Client: The target is the bacterial ribonuclease VapC: MANTAIHLDTCFLIRALVPGTEQDRRLRQWLREGQPLCMTSIAWTEFLCGPLKPEELVLAEQIVTVRIDYSEQDARRAAEFFNATGRRRGTLADCMIAASARERGAALVTMNVQDFQCFESFGLKLA

The starting binder is: RQRAINAIKAMALIYNIGHAGLFADVAKQVLKRNKSGYEYLDELDKAPPEELKSLMEEIVAALEQ

A model of the two together, with the target as the first chain:
Amino acid sequence: MANTAIHLDTCFLIRALVPGTEQDRRLRQWLREGQPLCMTSIAWTEFLCGPLKPEELVLAEQIVTVRIDYSEQDARRAAEFFNATGRRRGTLADCMIAASARERGAALVTMNVQDFQCFESFGLKLA
Amino acid sequence: RQRAINAIKAMALIYNIGHAGLFADVAKQVLKRNKSGYEYLDELDKAPPEELKSLMEEIVAALEQ
């Protein structure tokens, strides 16, 4: 069942650009399978804030072919996640990323699985 | 069609990130996605890293006519 959309977080994408990493191998397999790869605007913003060379940006734009706008429904879900998981300082971006994936039934692929595990009971899929 | 050509052209011109395999895999996906230059997919798959830049430039030239 390869129909579940894949949302990447920022750290996964950065690591996937490094030759020989597990993230590199997973990303290349999805590319070979023709899997559309998505990122929320929040995660994409974080990626763009990094010290990118022009060629890295061009490459990333061709890898992440679906860049997801953040909607009001995403905002409502993110607030629910934030409020249900302790209103912890510094977790809002994670809540927003998780909410965006949840609202679309997508699987989130992350370097920081433990940061997102609390959302699985609310329907987030982790890959 | 022109967006695919521009993307491959940019990738061919900016070939120095040190990850030739990823570059090749992305190029193949761009060709498939845009149904352009797909006769080169096997060549991209088999090309050694040092030949990828020139191969991608050849693909761009072919796509431009």

Consultant: All structures and binding effects here are computed estimates, untested by experiment.

Client: True or false: the variant with binder mutations H19K, V26T and Q29F is predicted to bind less tightly than the starting design.

Consultant: True, and it has no reliable placement. H19 originally hydrogen-bonds to target D24, V26 lies against target L59, Q62 and I63, and Q29 grazes target L31 and G34. Polar threonine may suit that largely greasy patch poorly, but the mutations' effects are entangled.

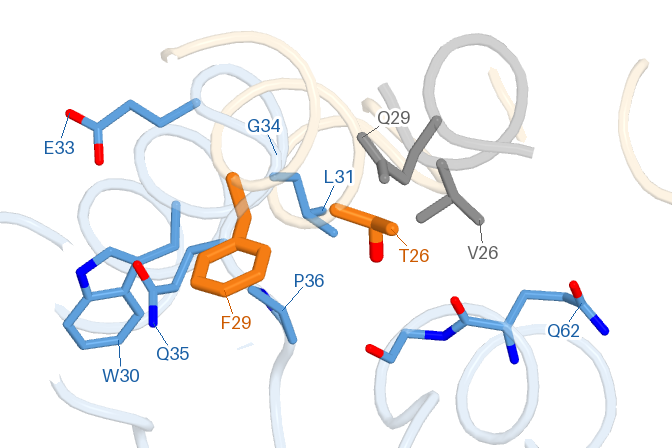
V26T and Q29F, overlaid on the earlier pose near target L31, Q62 and I63, with old side chains gray, new ones orange and target residues blue. Only one of the repeated predictions is pictured each time, with dashes for its possible hydrogen bonds; only those that persist from model to model count as bonds in the text.

Client: Would S54A be expected to bind less well than the running best?

Consultant: Yes, weaker binding is predicted, with an uncertain pose. Binder S54, in helix 4, has no lasting target contact, so the contacts don't explain this.

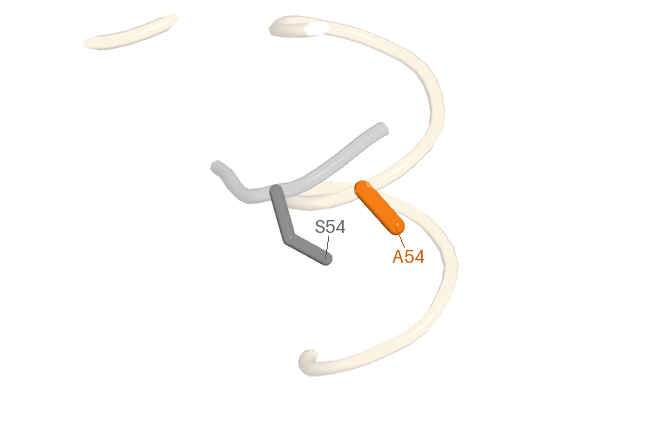
S54A, with no target residue close enough to draw.

Client: Is Q29F alone predicted to be the better binder?

Consultant: No, predicted worse. Glutamine in binder helix 2 only brushes target L31 and G34. Phenylalanine offers more hydrophobic surface, yet this variant finds no dependable pose.

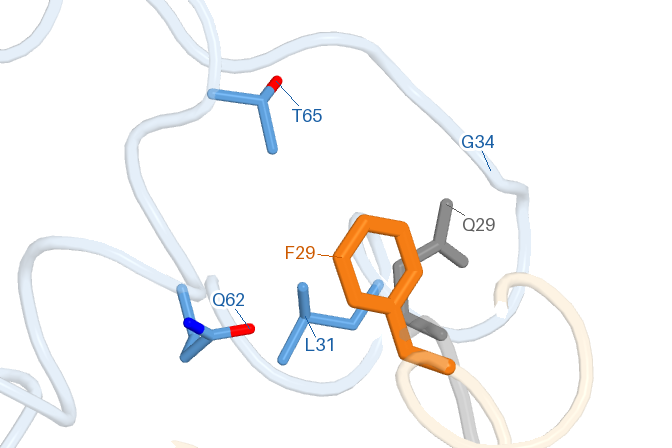
Q29F near target L31, G34, Q62 and T65.

Client: Does H19M leave predicted binding intact?

Consultant: No, it impairs it and leaves the placement unclear. This binder loop histidine touches target P19, D24 and R28. Methionine cannot reproduce its hydrogen bond to D24 or its flat ring, and either may matter.

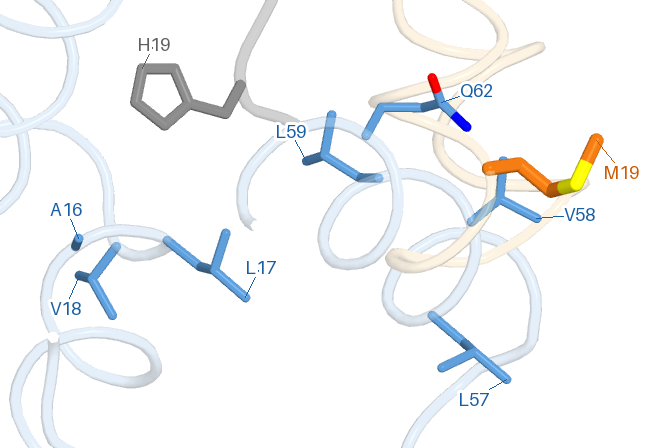
H19M, overlaid on the earlier pose near target L17, V58 and L59.

Client: Do A7L, G18N and G21D together tend to improve or spoil binding?

Consultant: They are predicted to spoil it, with no trustworthy pose. Binder A7 meets target Q62, G18 skims target P19, and G21's backbone hydrogen-bonds to target R28. All three gain bulk, so crowding is one possibility.

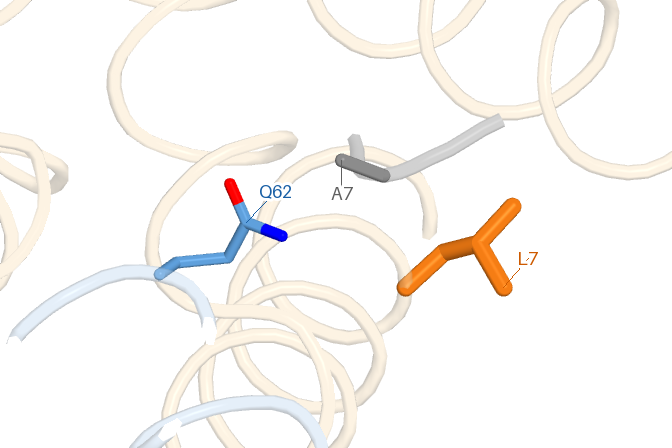
A7L, overlaid on the earlier pose beside target Q62.

Client: If the binder carried I14A, G21A and Q29F, would its predicted binding get stronger?

Consultant: Yes, it is predicted to get much stronger, and this becomes the running best. In helix 1, A14 keeps isoleucine's contact with target E55 and adds V58. A21 rests against target R28, replacing the backbone hydrogen bond, and F29 reaches target L31 and T65.

Elsewhere, binder M11 gains target V58 and binder N16 hydrogen-bonds to target E55, while binder I17 and H19 lose target E55 and D24, respectively. A smaller residue 14 may let helix 1 settle closer, and alanine may steady helix 2, but neither is tested alone.

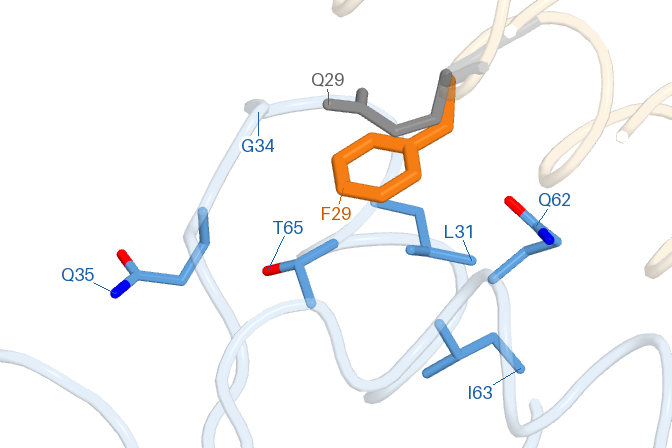
Q29F near target L31, G34 and T65.

Client: True or false: adding D25E is predicted to make binding less tight.

Consultant: True, it is predicted to be far less tight, with no credible pose. Binder D25 forms salt bridges with target R28 and R32. Glutamate keeps the charge but is longer, which suggests that reach matters too.

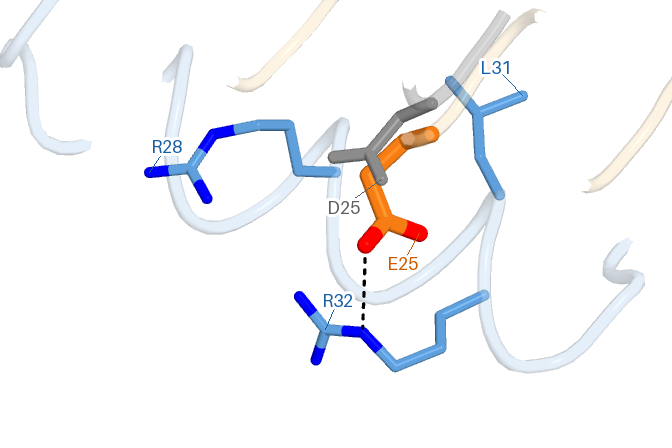
D25E beside target R28, L31 and R32.

Client: Would the variant with A7S, A12V and A47Y be expected to bind less well than the running best?

Consultant: Yes, much weaker binding is expected. S7 barely reaches target Q62, which alanine sits against, while binder positions 12 and 47 make no steady contact before or after. Binder M11 shifts from target V58 to L59 and Q62, and binder N16 loses target E55. Helix 1 seems to move, though the responsible mutation is unclear.

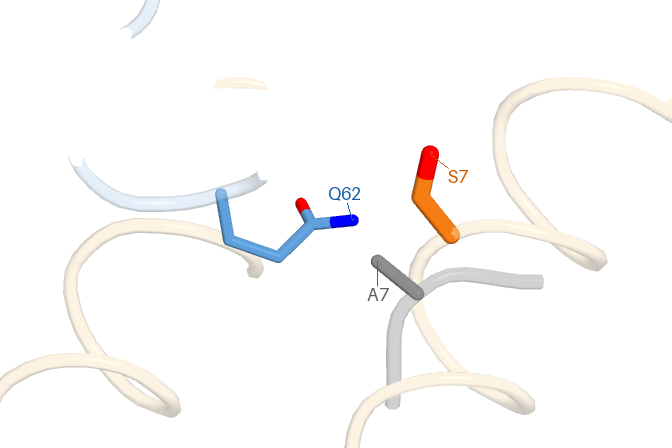
A7S beside target Q62.

Client: Is the variant with A7S, R33E and V60I predicted to be the better binder?

Consultant: No, predicted far worse. S7 now hydrogen-bonds to target Q62, but E33 loses arginine's contact with target T65, and binder V30 loses target Q62. Binder position 60 stays off the interface. The new hydrogen bond may not repay the loosening along helix 2.

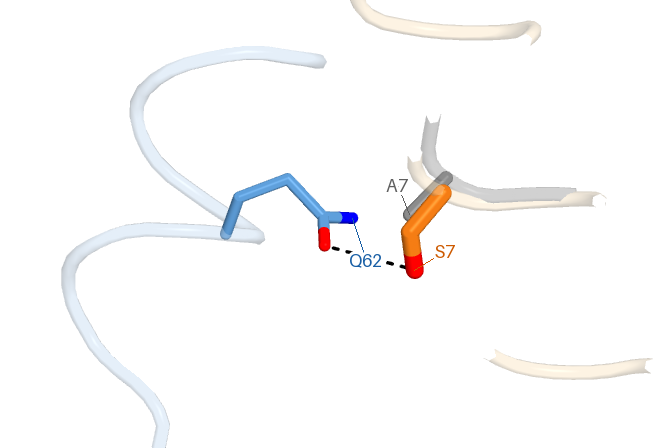
A7S next to target Q62.

Client: Does F23N leave predicted binding intact?

Consultant: No, it impairs it severely, and the pose becomes uncertain. Binder F23, in helix 2, covers target E55 and L59. Small, polar asparagine is probably a poor substitute for a ring against leucine.

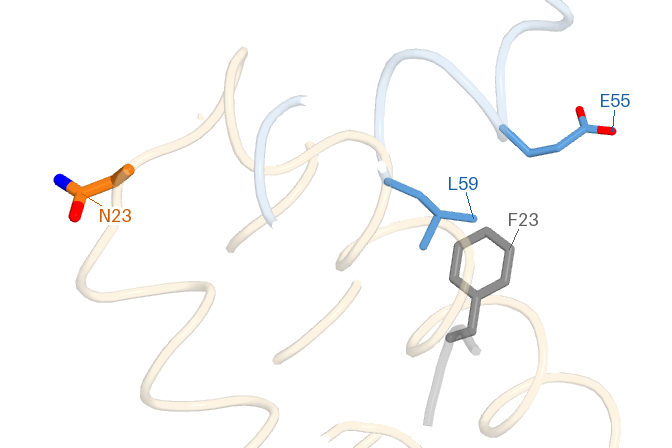
F23N, overlaid on the earlier pose near target E55 and L59.

Client: Does D25W tend to improve or spoil binding?

Consultant: It is predicted to spoil it badly, leaving no convincing placement. Bulky, neutral tryptophan cannot form salt bridges with target R28 and R32. Together with D25E, this suggests the site wants a short acid.

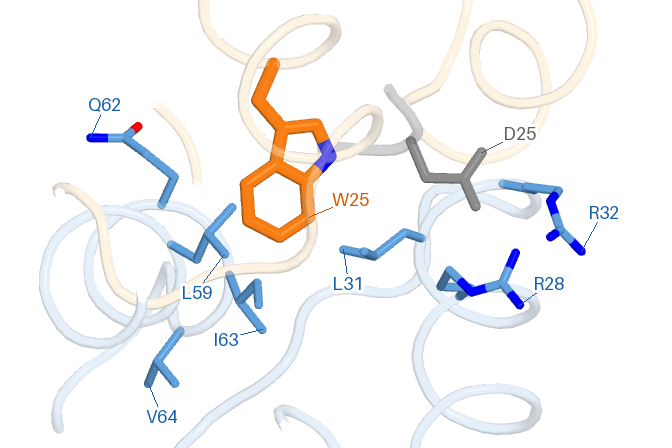
D25W, overlaid on the earlier pose near target R28, L31 and R32.

Client: If the binder carried N16S, would its predicted binding get stronger?

Consultant: Yes, stronger binding is predicted, so N16S joins the running best. Asparagine in this binder loop touches and hydrogen-bonds to target E55, whereas serine keeps only the touch. The smaller residue may fit more easily, but the contacts don't explain the gain.

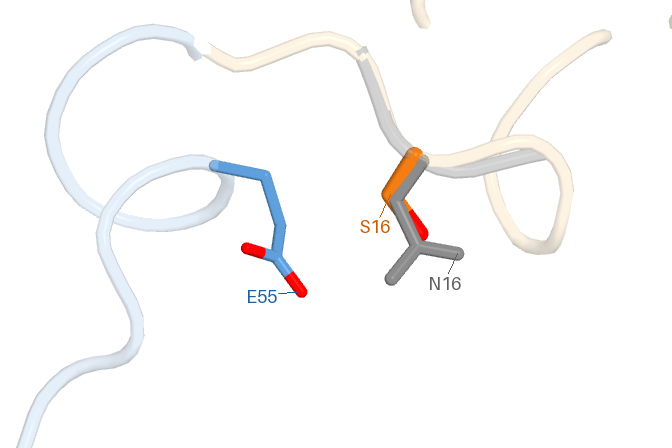
N16S beside target E55.

Client: True or false: M11Q is predicted to bind less tightly than the running best.

Consultant: True, by a wide margin, and without a settled pose. Binder M11 leans on target V58 from helix 1. Glutamine is similar in length but polar, so the hydrophobic contact probably matters.

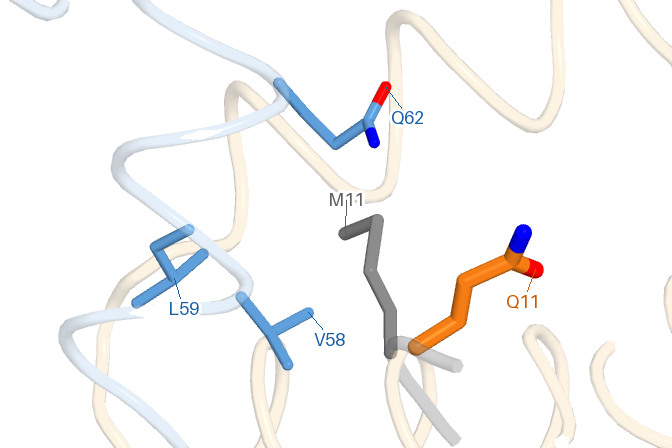
M11Q, overlaid on the earlier pose near target V58, L59 and Q62.

Client: Would the variant with A10G, M11A and L22A be expected to bind less well?

Consultant: Yes, far weaker binding is predicted, with no reliable placement. Binder A10 grazes target V58, M11 rests on it, and L22 nestles among target R28, L59 and I63. All three mutations remove nonpolar surface, and glycine can loosen a helix, so the blame can't be divided.

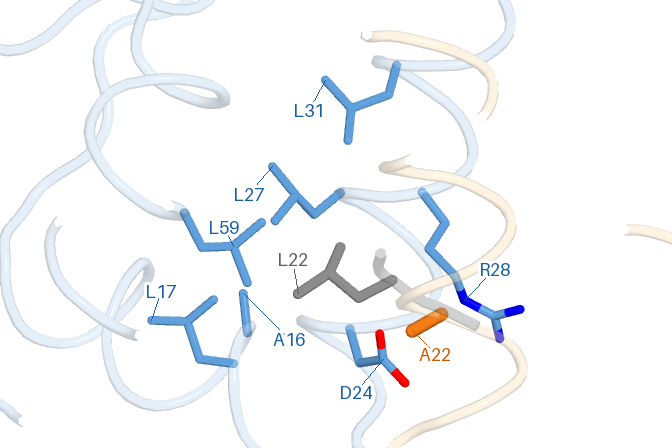
L22A near target L17, R28, L31 and L59.

Client: Is the variant with A10G, L22F and D25R predicted to be the better binder?

Consultant: No, predicted far worse, and its pose is doubtful. Arginine replaces the acid facing target R28 and R32, which should repel it. Phenylalanine may also crowd leucine's place by target L59 and I63, and glycine loses the methyl near target V58. None is isolated here.

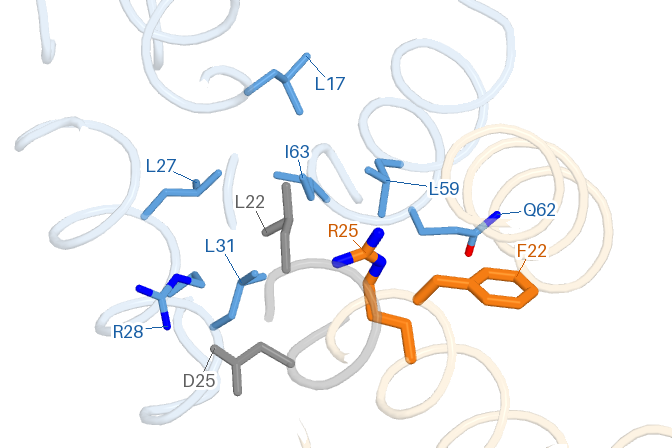
L22F and D25R, overlaid on the earlier pose near target R28, L59 and I63.

Client: Does reverting with F29Q leave predicted binding intact?

Consultant: Yes, essentially untouched, and the running best keeps F29. The ring lies against target L31, G34 and T65. Glutamine only skims the first two, while binder R33 gains a hydrogen bond to target Q62. This suggests the earlier large gain owes more to I14A, G21A or both.

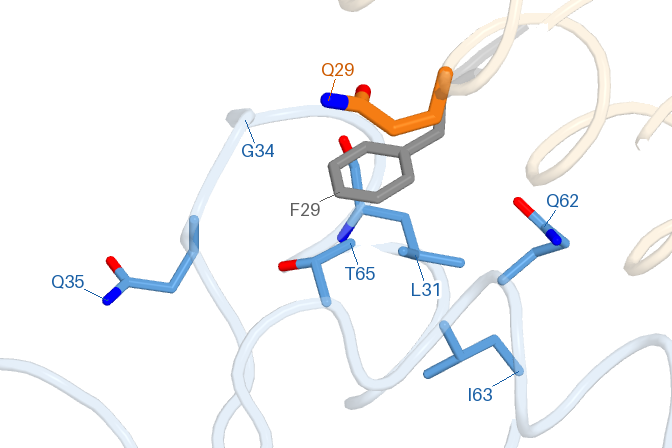
F29Q near target L31, G34 and T65.

Client: Do S16D, L22N and R33V tend to improve or spoil binding?

Consultant: They are predicted to spoil it greatly, with no dependable pose. Aspartate brings negative charge near target E55, asparagine puts a polar group where leucine meets target L59 and I63, and valine may fall short of target T65. Any could contribute.

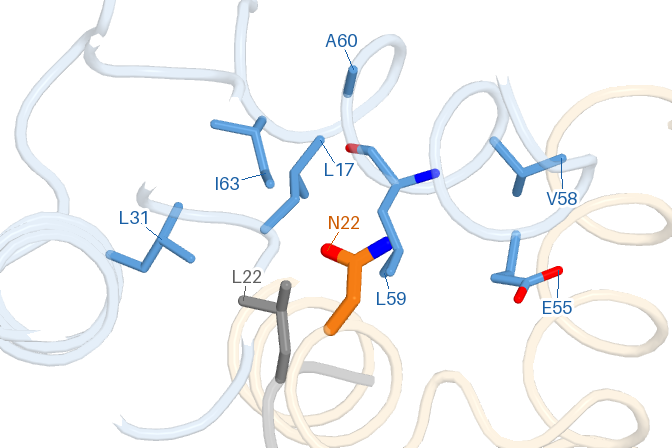
L22N, overlaid on the earlier pose near target L17, L59 and I63.

Client: Which design comes out best overall?

Consultant: The one carrying I14A, N16S, G21A and Q29F, predicted to bind far better than the start, with a confidently modeled interface: RQRAINAIKAMALAYSIGHAALFADVAKFVLKRNKSGYEYLDELDKAPPEELKSLMEEIVAALEQ

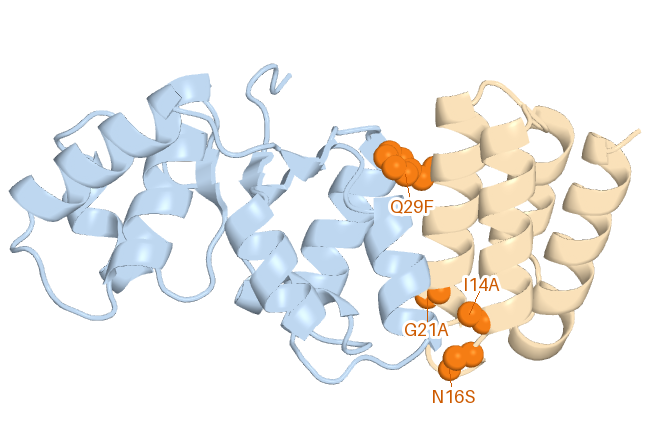
The final complex, with the target pale blue, the binder pale orange and side chains that differ from the start as orange spheres.

Client: What does this target want from a binder?

Consultant: The predictions favor hydrophobic cover for target V58, L59 and I63, supplied by binder M11, L22, F23 and V26, with single mutations supporting M11 and F23 most directly. They also favor aspartate at binder 25, paired with target R28 and R32.

Around that core, they favor small residues at binder 14, 16 and 21, facing target V58, E55 and R28, respectively. Binder H19 seems worth keeping, now against target P19, L59 and the L17 backbone. The case for binder A7 and R33 rests only on combined mutations, and position 29 accepts phenylalanine or glutamine in the final design.

They disfavor polar replacements in the hydrophobic core and a longer or bulkier residue at 25. An extra hydrogen bond alone is no promise of better predicted binding.